# Shaping a minibinder against a BrnT family toxin

Our target is a BrnT family toxin from Gammaproteobacteria. Its binding site spans a largely hydrophobic stretch of strands, bordered by loops and helices that carry several acidic side chains.

Target sequence: MQYNYEWDRLKAKLNLSKHGVDFKEACKVFDDPMAITLFDDEESTPEEDRWVTIGQAQGHYYLVVAHTFRNPTEDAVTIRLISARPATKHEIRQYEQG

The binder has 85 residues and meets this surface with two helices and a loop.

Starting design: SGEERIIQLRKELTQELSQKIAAFYREAREEDEPKLVELPLPDGGTLTIELDRAKASERLNGAEVIAFRIIRRIIEEELEELRRQ

Predicted structure:
């Protein structure tokens, strides 16, 4: 399964300004084999399912990434990043409890 | 590499489960009966979870969270086996 990544350039710039997190670095949480992905029912709409993934970017930072899955095939899916921020202590504990 | 293979396994399981969960939330109404969702596992077993639209607000203790934690446990076991080799 191949993950392809996309995002809005203006949202990426705003996210870097607000949270100090580069979307290109945030994509690395999807390579964390211990990452946890949660459906975000509150932010989802009938037209667009939204998800939150908690993971480590190359073992350095715990990040929380809001995203979608777009255009899935048997071999690939596109992940659209919406926001990315450092995880809180509570979220890190949730990640670690497994 | 062995680690790279395990990462791809997680991606495959996550995508397949995510598609089933998304399909459930698109179709299900709060008055509907709970629905069983099944995910085939690499050892030949099946992860089965019960999704209930009425319980969607139980985010951290919901059936979908438990399912992703089971996937994580499977992946952790694969990584431990890789380290023994």
């Amino acid at each position: 399964m191949q993950y392809n990544y996309e995002w809005d350039r203006l949202k990426a710039k705003l996210n870097l300004s607000k949270h100090g997190v580069d979307f290109k670095e945030a994509c690395k949480v999807f390579d964390d084999p211990m990452a946890i992905t949660l459906f975000d029912d509150e932010e989802s709409t009938p037209e667009e399912d939204r998800w939150v993934t908690i993971g480590q970017a190359q073992g350095h930072y715990y990040l929380v990434v809001a995203h979608t899955f777009r255009n899935p095939t048997e071999d690939a899916v596109t992940i659209r990043l919406i926001s990315a921020r450092p995880a809180t202590k509570h979220e890190i504990r949730q990640y670690e409890q497994g | 590499s062995g680690e790279e293979r395990i990462i791809q396994l997680r991606k495959e399981l996550t995508q397949e489960l995510s598609q089933k969960i998304a399909a459930f939330y698109r179709e299900a109404r709060e008055e509907d009966e709970p629905k069983l969702v099944e995910l085939p596992l690499p050892d030949g077993g099946t992860l089965t979870i019960e999704l209930d639209r009425a319980k969607a607000s139980e985010r951290l203790n919901g059936a979908e969270v438990i399912a992703f934690r089971i996937i994580r446990r499977i992946i952790e076991e694969e990584l431990e086996e890789l380290r023994r080799q």

Every structure and outcome here is computed, with binding assessed from models of the complex and never measured. Each step edits the working design, the best one so far, and is compared with it.

## L60D+F68R

Is the L60D+F68R variant a poorer binder than the starting design? Yes, it is predicted to be poorer. Binder Leu60 and Phe68 originally rest against target Leu38 and Thr37, respectively, and the variant has no reliable modelled position. Charges probably suit these nonpolar contacts badly, though we cannot separate the two edits.

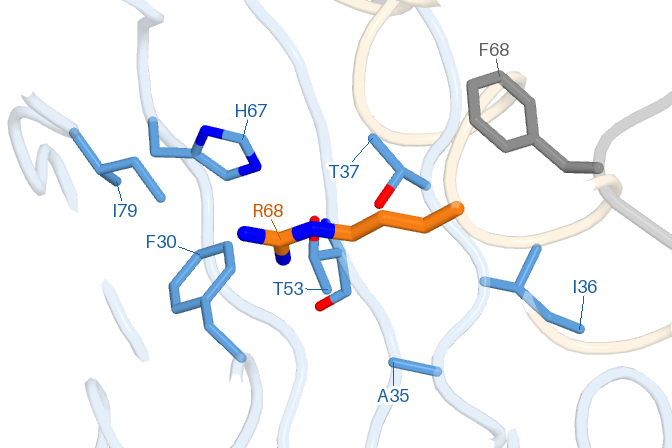
F68R is overlaid on the earlier pose near target Ile36 and Thr37, with the old side chain gray, the new one orange and target residues blue. Each close-up shows one of several predicted models, with close polar atoms joined by dashes; a bond that most other predictions lack is treated as absent in the text.

## I7N+R72V

Does I7N+R72V strengthen the binder's hold on the target? No, predicted binding gets weaker. Binder Ile7 only grazes target Asp31, whereas binder Arg72 lies against target Met34 and Ile36 and hydrogen-bonds to the backbone of Tyr95. Valine cannot supply that side-chain bond, which is a plausible cost, but the edits come together and the variant's placement is uncertain.

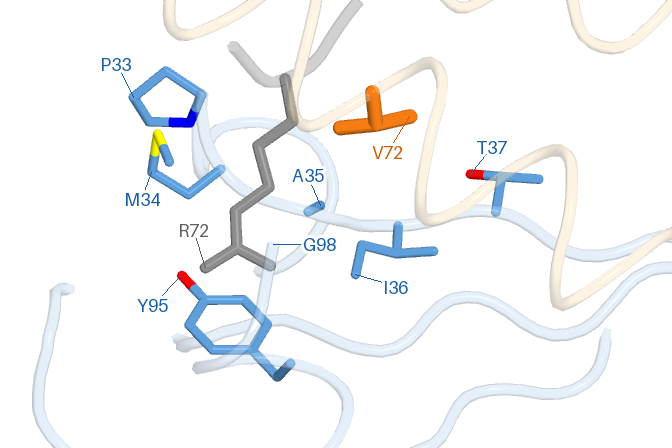
R72V is superimposed on the earlier pose beside target Met34, Ile36 and Tyr95.

## R59K

If R59K goes into the binder, is the complex more or less stable? It is modelled as about equally stable, so the working design stands. In the binder's loop, Arg59 forms a salt bridge with target Asp40 and a hydrogen bond to the backbone of Phe39. Lysine keeps only the bridge, while binder Leu60 gains contact with target Gln94. The hydrogen bond appears dispensable.

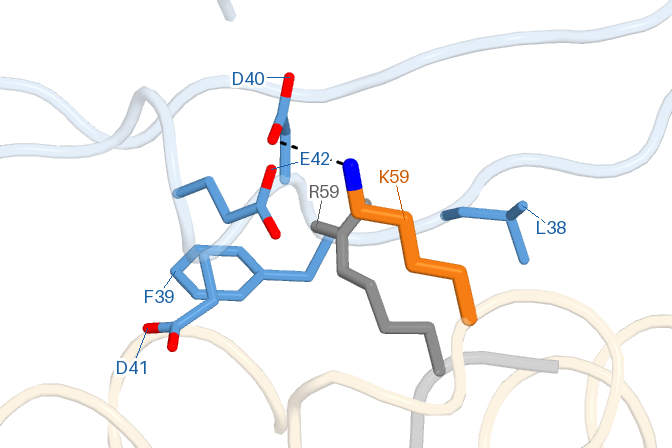
R59K is shown with target Phe39 and Asp40.

## K11F

True or false: K11F changes binding very little? False; predicted binding deteriorates. On the binder's first helix, Lys11 touches target Met1 and Tyr3, makes a backbone hydrogen bond with Tyr3 and pairs with Asp31. The variant cannot be placed with confidence, perhaps because phenylalanine has no charge to offer that aspartate.

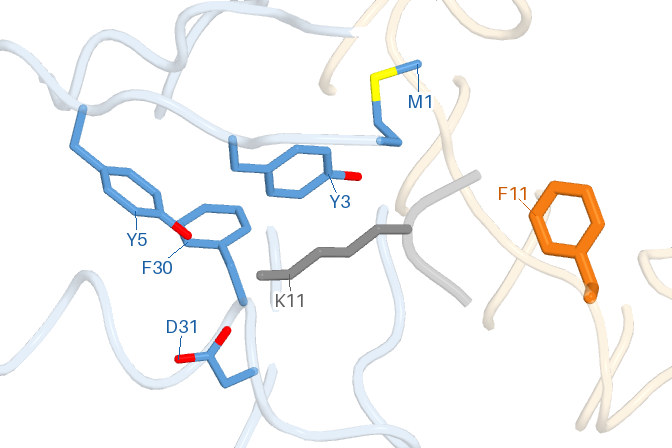
K11F is laid over the earlier pose near target Met1, Tyr3 and Asp31.

## R26K

Is the R26K variant a poorer binder than the working design? No, it is predicted to be equivalent, and arginine stays. Lysine preserves the salt bridge from binder position 26 to target Asp49, and binder Gln15 picks up contact with target Phe69. Either positive side chain seems to serve.

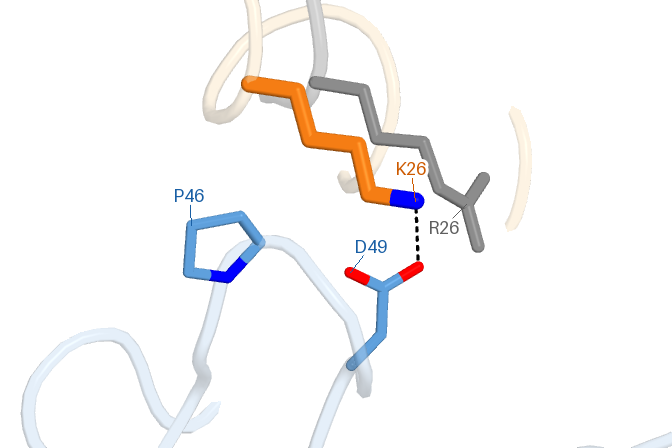
R26K appears beside target Pro46 and Asp49.

## K11W

Does K11W tighten the binder's grip? No, computed binding weakens. No dependable pose emerges to show what replaces the contacts of binder Lys11. Tryptophan, like phenylalanine, is bulky and cannot form a salt bridge with target Asp31, so either size or lost charge could be responsible.

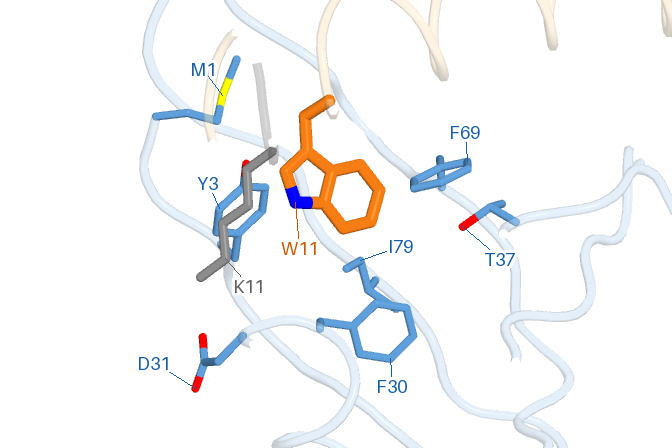
K11W is drawn among target Met1, Tyr3, Phe30 and Asp31.

## S18A+E76I

With S18A+E76I in the binder, is the complex more or less stable? It is predicted to be more stable, and both edits enter the working design. Binder position 18 still meets target Trp51 and Phe69, and position 76, on the second helix, still meets target Met34. Binder Ala22 loses contact with target Asp49.

Both edits put a nonpolar side chain where a polar one faced hydrophobic partners. That probably lowers the cost of shedding water on binding, although neither edit can take the credit alone.

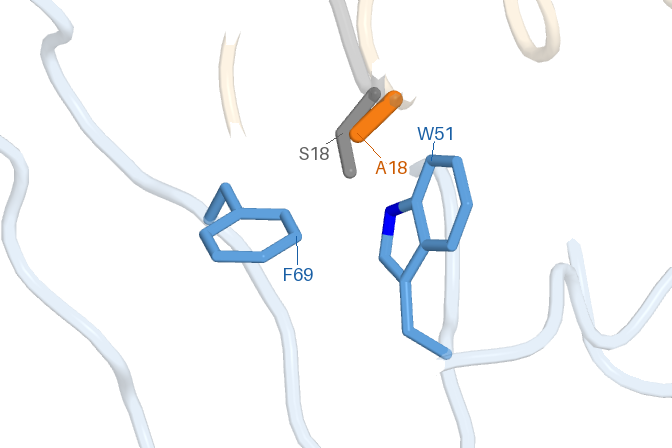
S18A is shown against target Trp51 and Phe69.

## L60H

True or false: L60H makes little difference to binding? True, according to the prediction, and leucine is retained. Binder Leu60 sits against target Leu38 and Gln94, while histidine only brushes His90 and Gln94. Binder Ala56 gains contact with target Asp41, as binder Arg59 loses its hydrogen bond to target Phe39 and its packing against Asp40. This loop seems to tolerate some rearrangement.

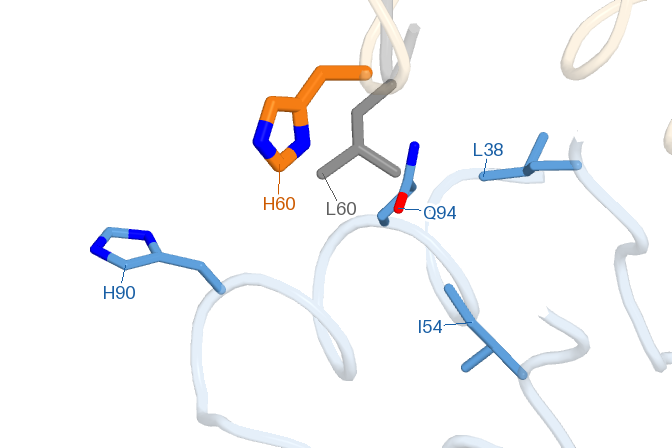
L60H appears with target Leu38, His90 and Gln94.

## Q15F

Does Q15F make a poorer binder than the working design? No, it is predicted to make a far better one, and the edit is carried forward. Binder Gln15 touches target Met1, Phe69 and Val77. Phenylalanine keeps these partners and also reaches Pro72.

An aromatic ring probably fills this hydrophobic patch better than a polar amide does. Elsewhere, binder Ile7 gains contact with target Pro33. The improvement comes even though binder Lys11 and Glu12 lose interactions with target Met1, and binder Arg59 loses its hydrogen bond to target Phe39.

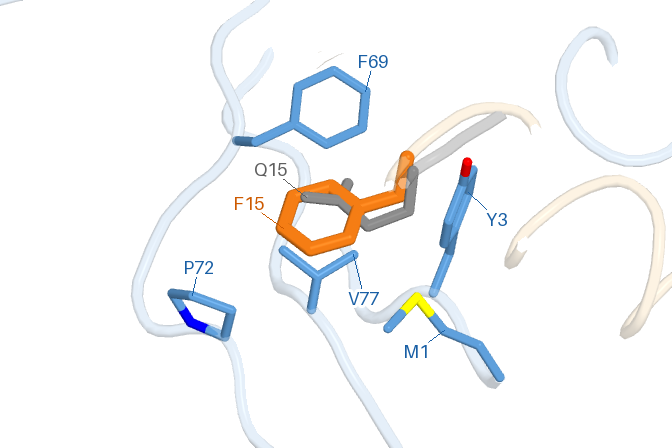
Q15F is shown among target Met1, Phe69, Pro72 and Val77.

## I76V

Does I76V strengthen the hold on the target? No, modelled binding stays roughly where it was, and isoleucine remains. Binder Ile76 leans on target Pro33 and Met34, which the shorter valine hardly reaches. Binder Arg73 also loses a hydrogen bond to target Gly98. New contacts may compensate, including a salt bridge from binder Arg59 to target Asp40.

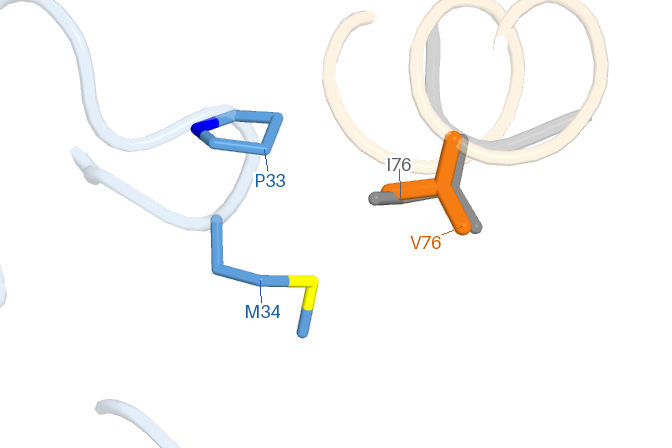
I76V is drawn beside target Pro33 and Met34.

## F68L

If we introduce F68L, is the complex more or less stable? It is computed to be less stable. Binder Phe68 contacts target Thr37, while leucine touches Ile36, Thr37 and Leu38, so the local contacts do not explain the decline. Binder Ile7 does lose touch with target Pro33, and the flat ring may simply fit better. A wider set of neighbours need not mean a closer fit.

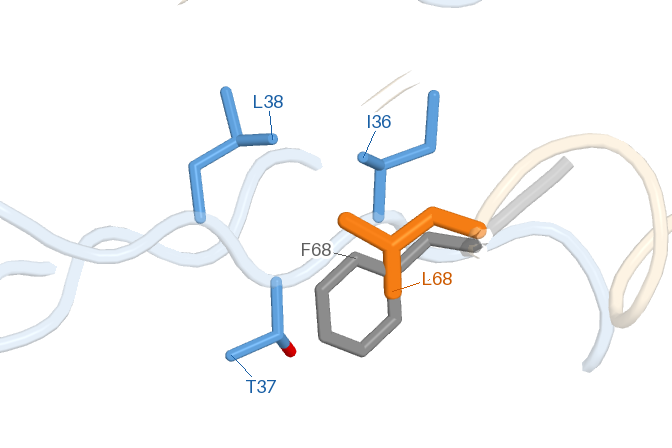
F68L appears alongside target Ile36, Thr37 and Leu38.

## K11V+I76F

True or false: K11V+I76F leaves binding nearly unchanged? False; predicted binding deteriorates sharply, and no trustworthy pose remains. Valine removes the charge that binder Lys11 offers target Asp31, while phenylalanine adds bulk where binder Ile76 meets target Pro33 and Met34. The earlier lysine replacements make K11V a suspect, but I76F may contribute too.

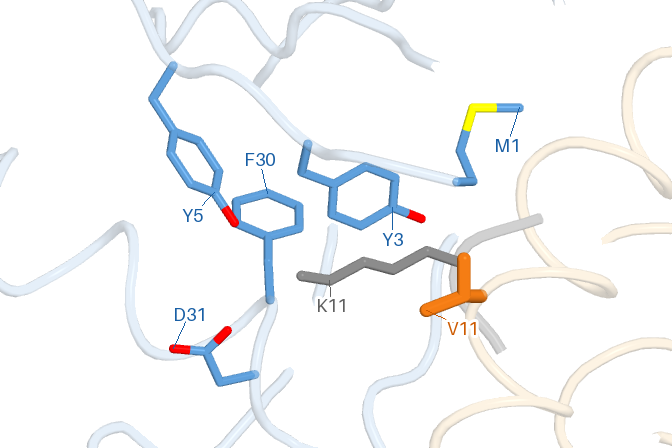
K11V is shown near target Tyr3 and Asp31.

## R26M+S57G

Is the R26M+S57G variant a poorer binder than the working design? Yes, it is predicted to be far poorer, with its position on the target unresolved. Methionine cannot reproduce the salt bridge from binder Arg26 to target Asp49. Binder Ser57 has no consistent target contact, but glycine could loosen its loop, so either edit may matter.

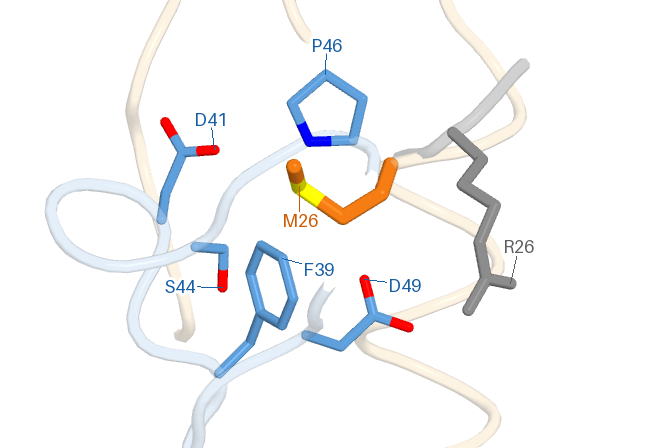
R26M is overlaid on the earlier pose near target Pro46 and Asp49.

## R10W

Does R10W help the binder hold on? No, computed binding becomes much weaker. Binder Arg10 rests on target Pro33, and tryptophan spreads across Asp31, Asp32 and Pro33. Among other shifts, binder Lys11 loses its salt bridge to target Asp31, and binder Phe15 leaves target Met1. The large ring seems to disturb useful contacts along the first helix.

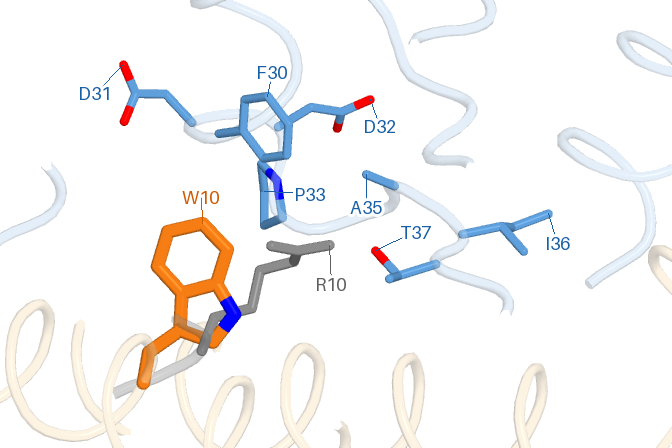
R10W is drawn with target Asp31, Asp32 and Pro33.

## R26I

If R26I goes in, is the complex more or less stable? It is predicted to be much less stable. The variant has no convincing pose, and isoleucine cannot pair with target Asp49 as binder Arg26 does. Since this is a single edit and lysine was tolerated earlier, positive charge looks like the important property here.

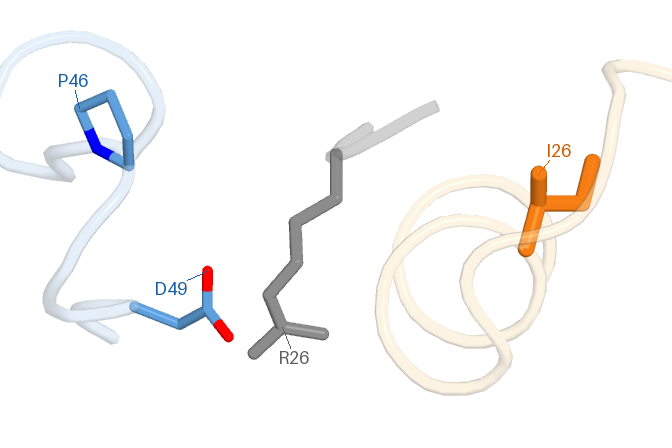
R26I is superimposed on the earlier pose beside target Pro46 and Asp49.

## R10A

True or false: R10A has little effect on binding? False; predicted binding improves, and the edit joins the working design. Alanine keeps the contact with target Pro33. Binder Ile7, Glu64 and Ile75 gain contacts with target Asp31, Leu38 and Pro33, respectively, although arginines on the binder's second helix lose hydrogen bonds to the backbone near the target's C-terminus. Together with the tryptophan result, this suggests that a small side chain lets the helices settle more comfortably.

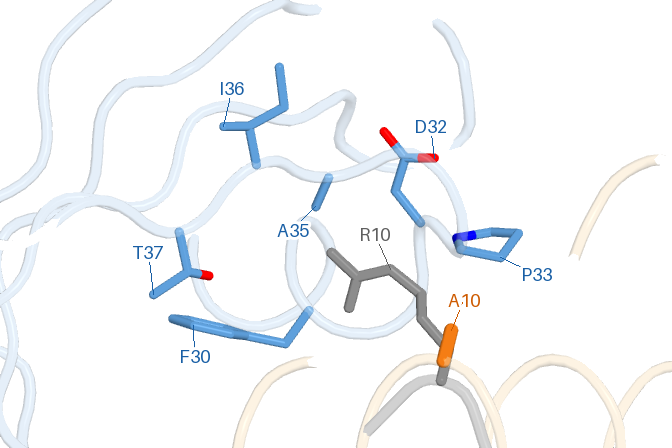
R10A appears near target Asp32 and Pro33.

## A22G+A67R

Is the A22G+A67R variant a poorer binder than the working design? Yes, it is predicted to be much poorer. Binder Ala22 nestles against target Trp51, whereas glycine only skims Phe39, Asp49 and Trp51. Binder Phe15 also slips off target Pro72. Glycine may cost both packing and helix stability. Binder position 67 makes no lasting target contact in either form, but we cannot exclude an indirect effect of arginine.

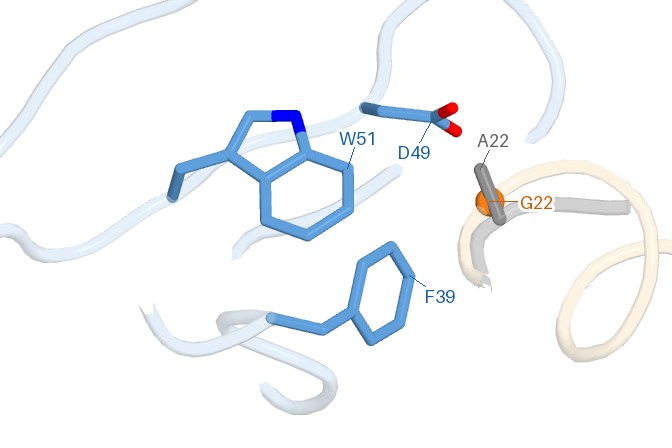
A22G is shown with target Phe39, Asp49 and Trp51.

## What this target wants from a binder

The best design overall carries R10A+Q15F+S18A+E76I and is predicted to bind far better than the start, with a confidently modelled interface.

Final design: SGEERIIQLAKELTFELAQKIAAFYREAREEDEPKLVELPLPDGGTLTIELDRAKASERLNGAEVIAFRIIRRIIIEELEELRRQ

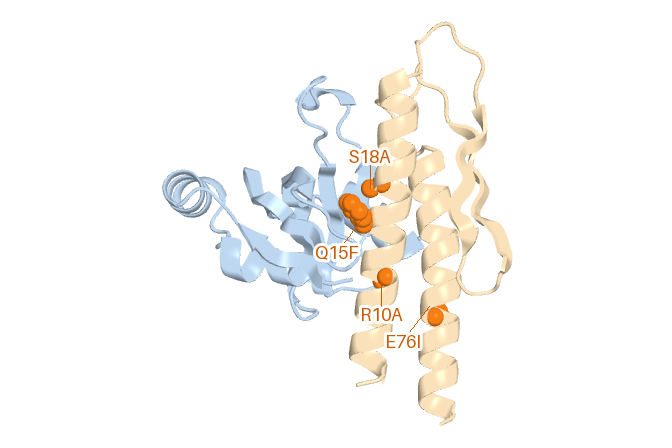
The final complex shows the target in pale blue and the binder in pale orange, with side chains that differ from the start as orange spheres.

The predictions favor a first helix with a nonpolar middle flanked by positive charges. Binder Phe15 supplies an aromatic ring for target Met1, Phe69, Pro72 and Val77, while binder Ala18, Ile21 and Ala22 cover target Trp51. On either side, binder Lys11 pairs with target Asp31, and arginine or lysine at binder position 26 pairs with target Asp49. Binder position 10, beside target Pro33, does best when small.

On the second helix, the models prefer phenylalanine at position 68 against target Thr37, and accept isoleucine or valine at 76 near target Met34. Binder Arg72 looks worth keeping, although its evidence, like that for Ala18 and Ala22, comes from paired edits. The binder's loop seems more forgiving, allowing lysine at 59 or histidine at 60.

The predictions argue against uncharged replacements at binder positions 11 and 26, a bulky ring at 10 and leucine at 68. More tentatively, they discourage glycine at 22 and charged side chains at 60 and 68.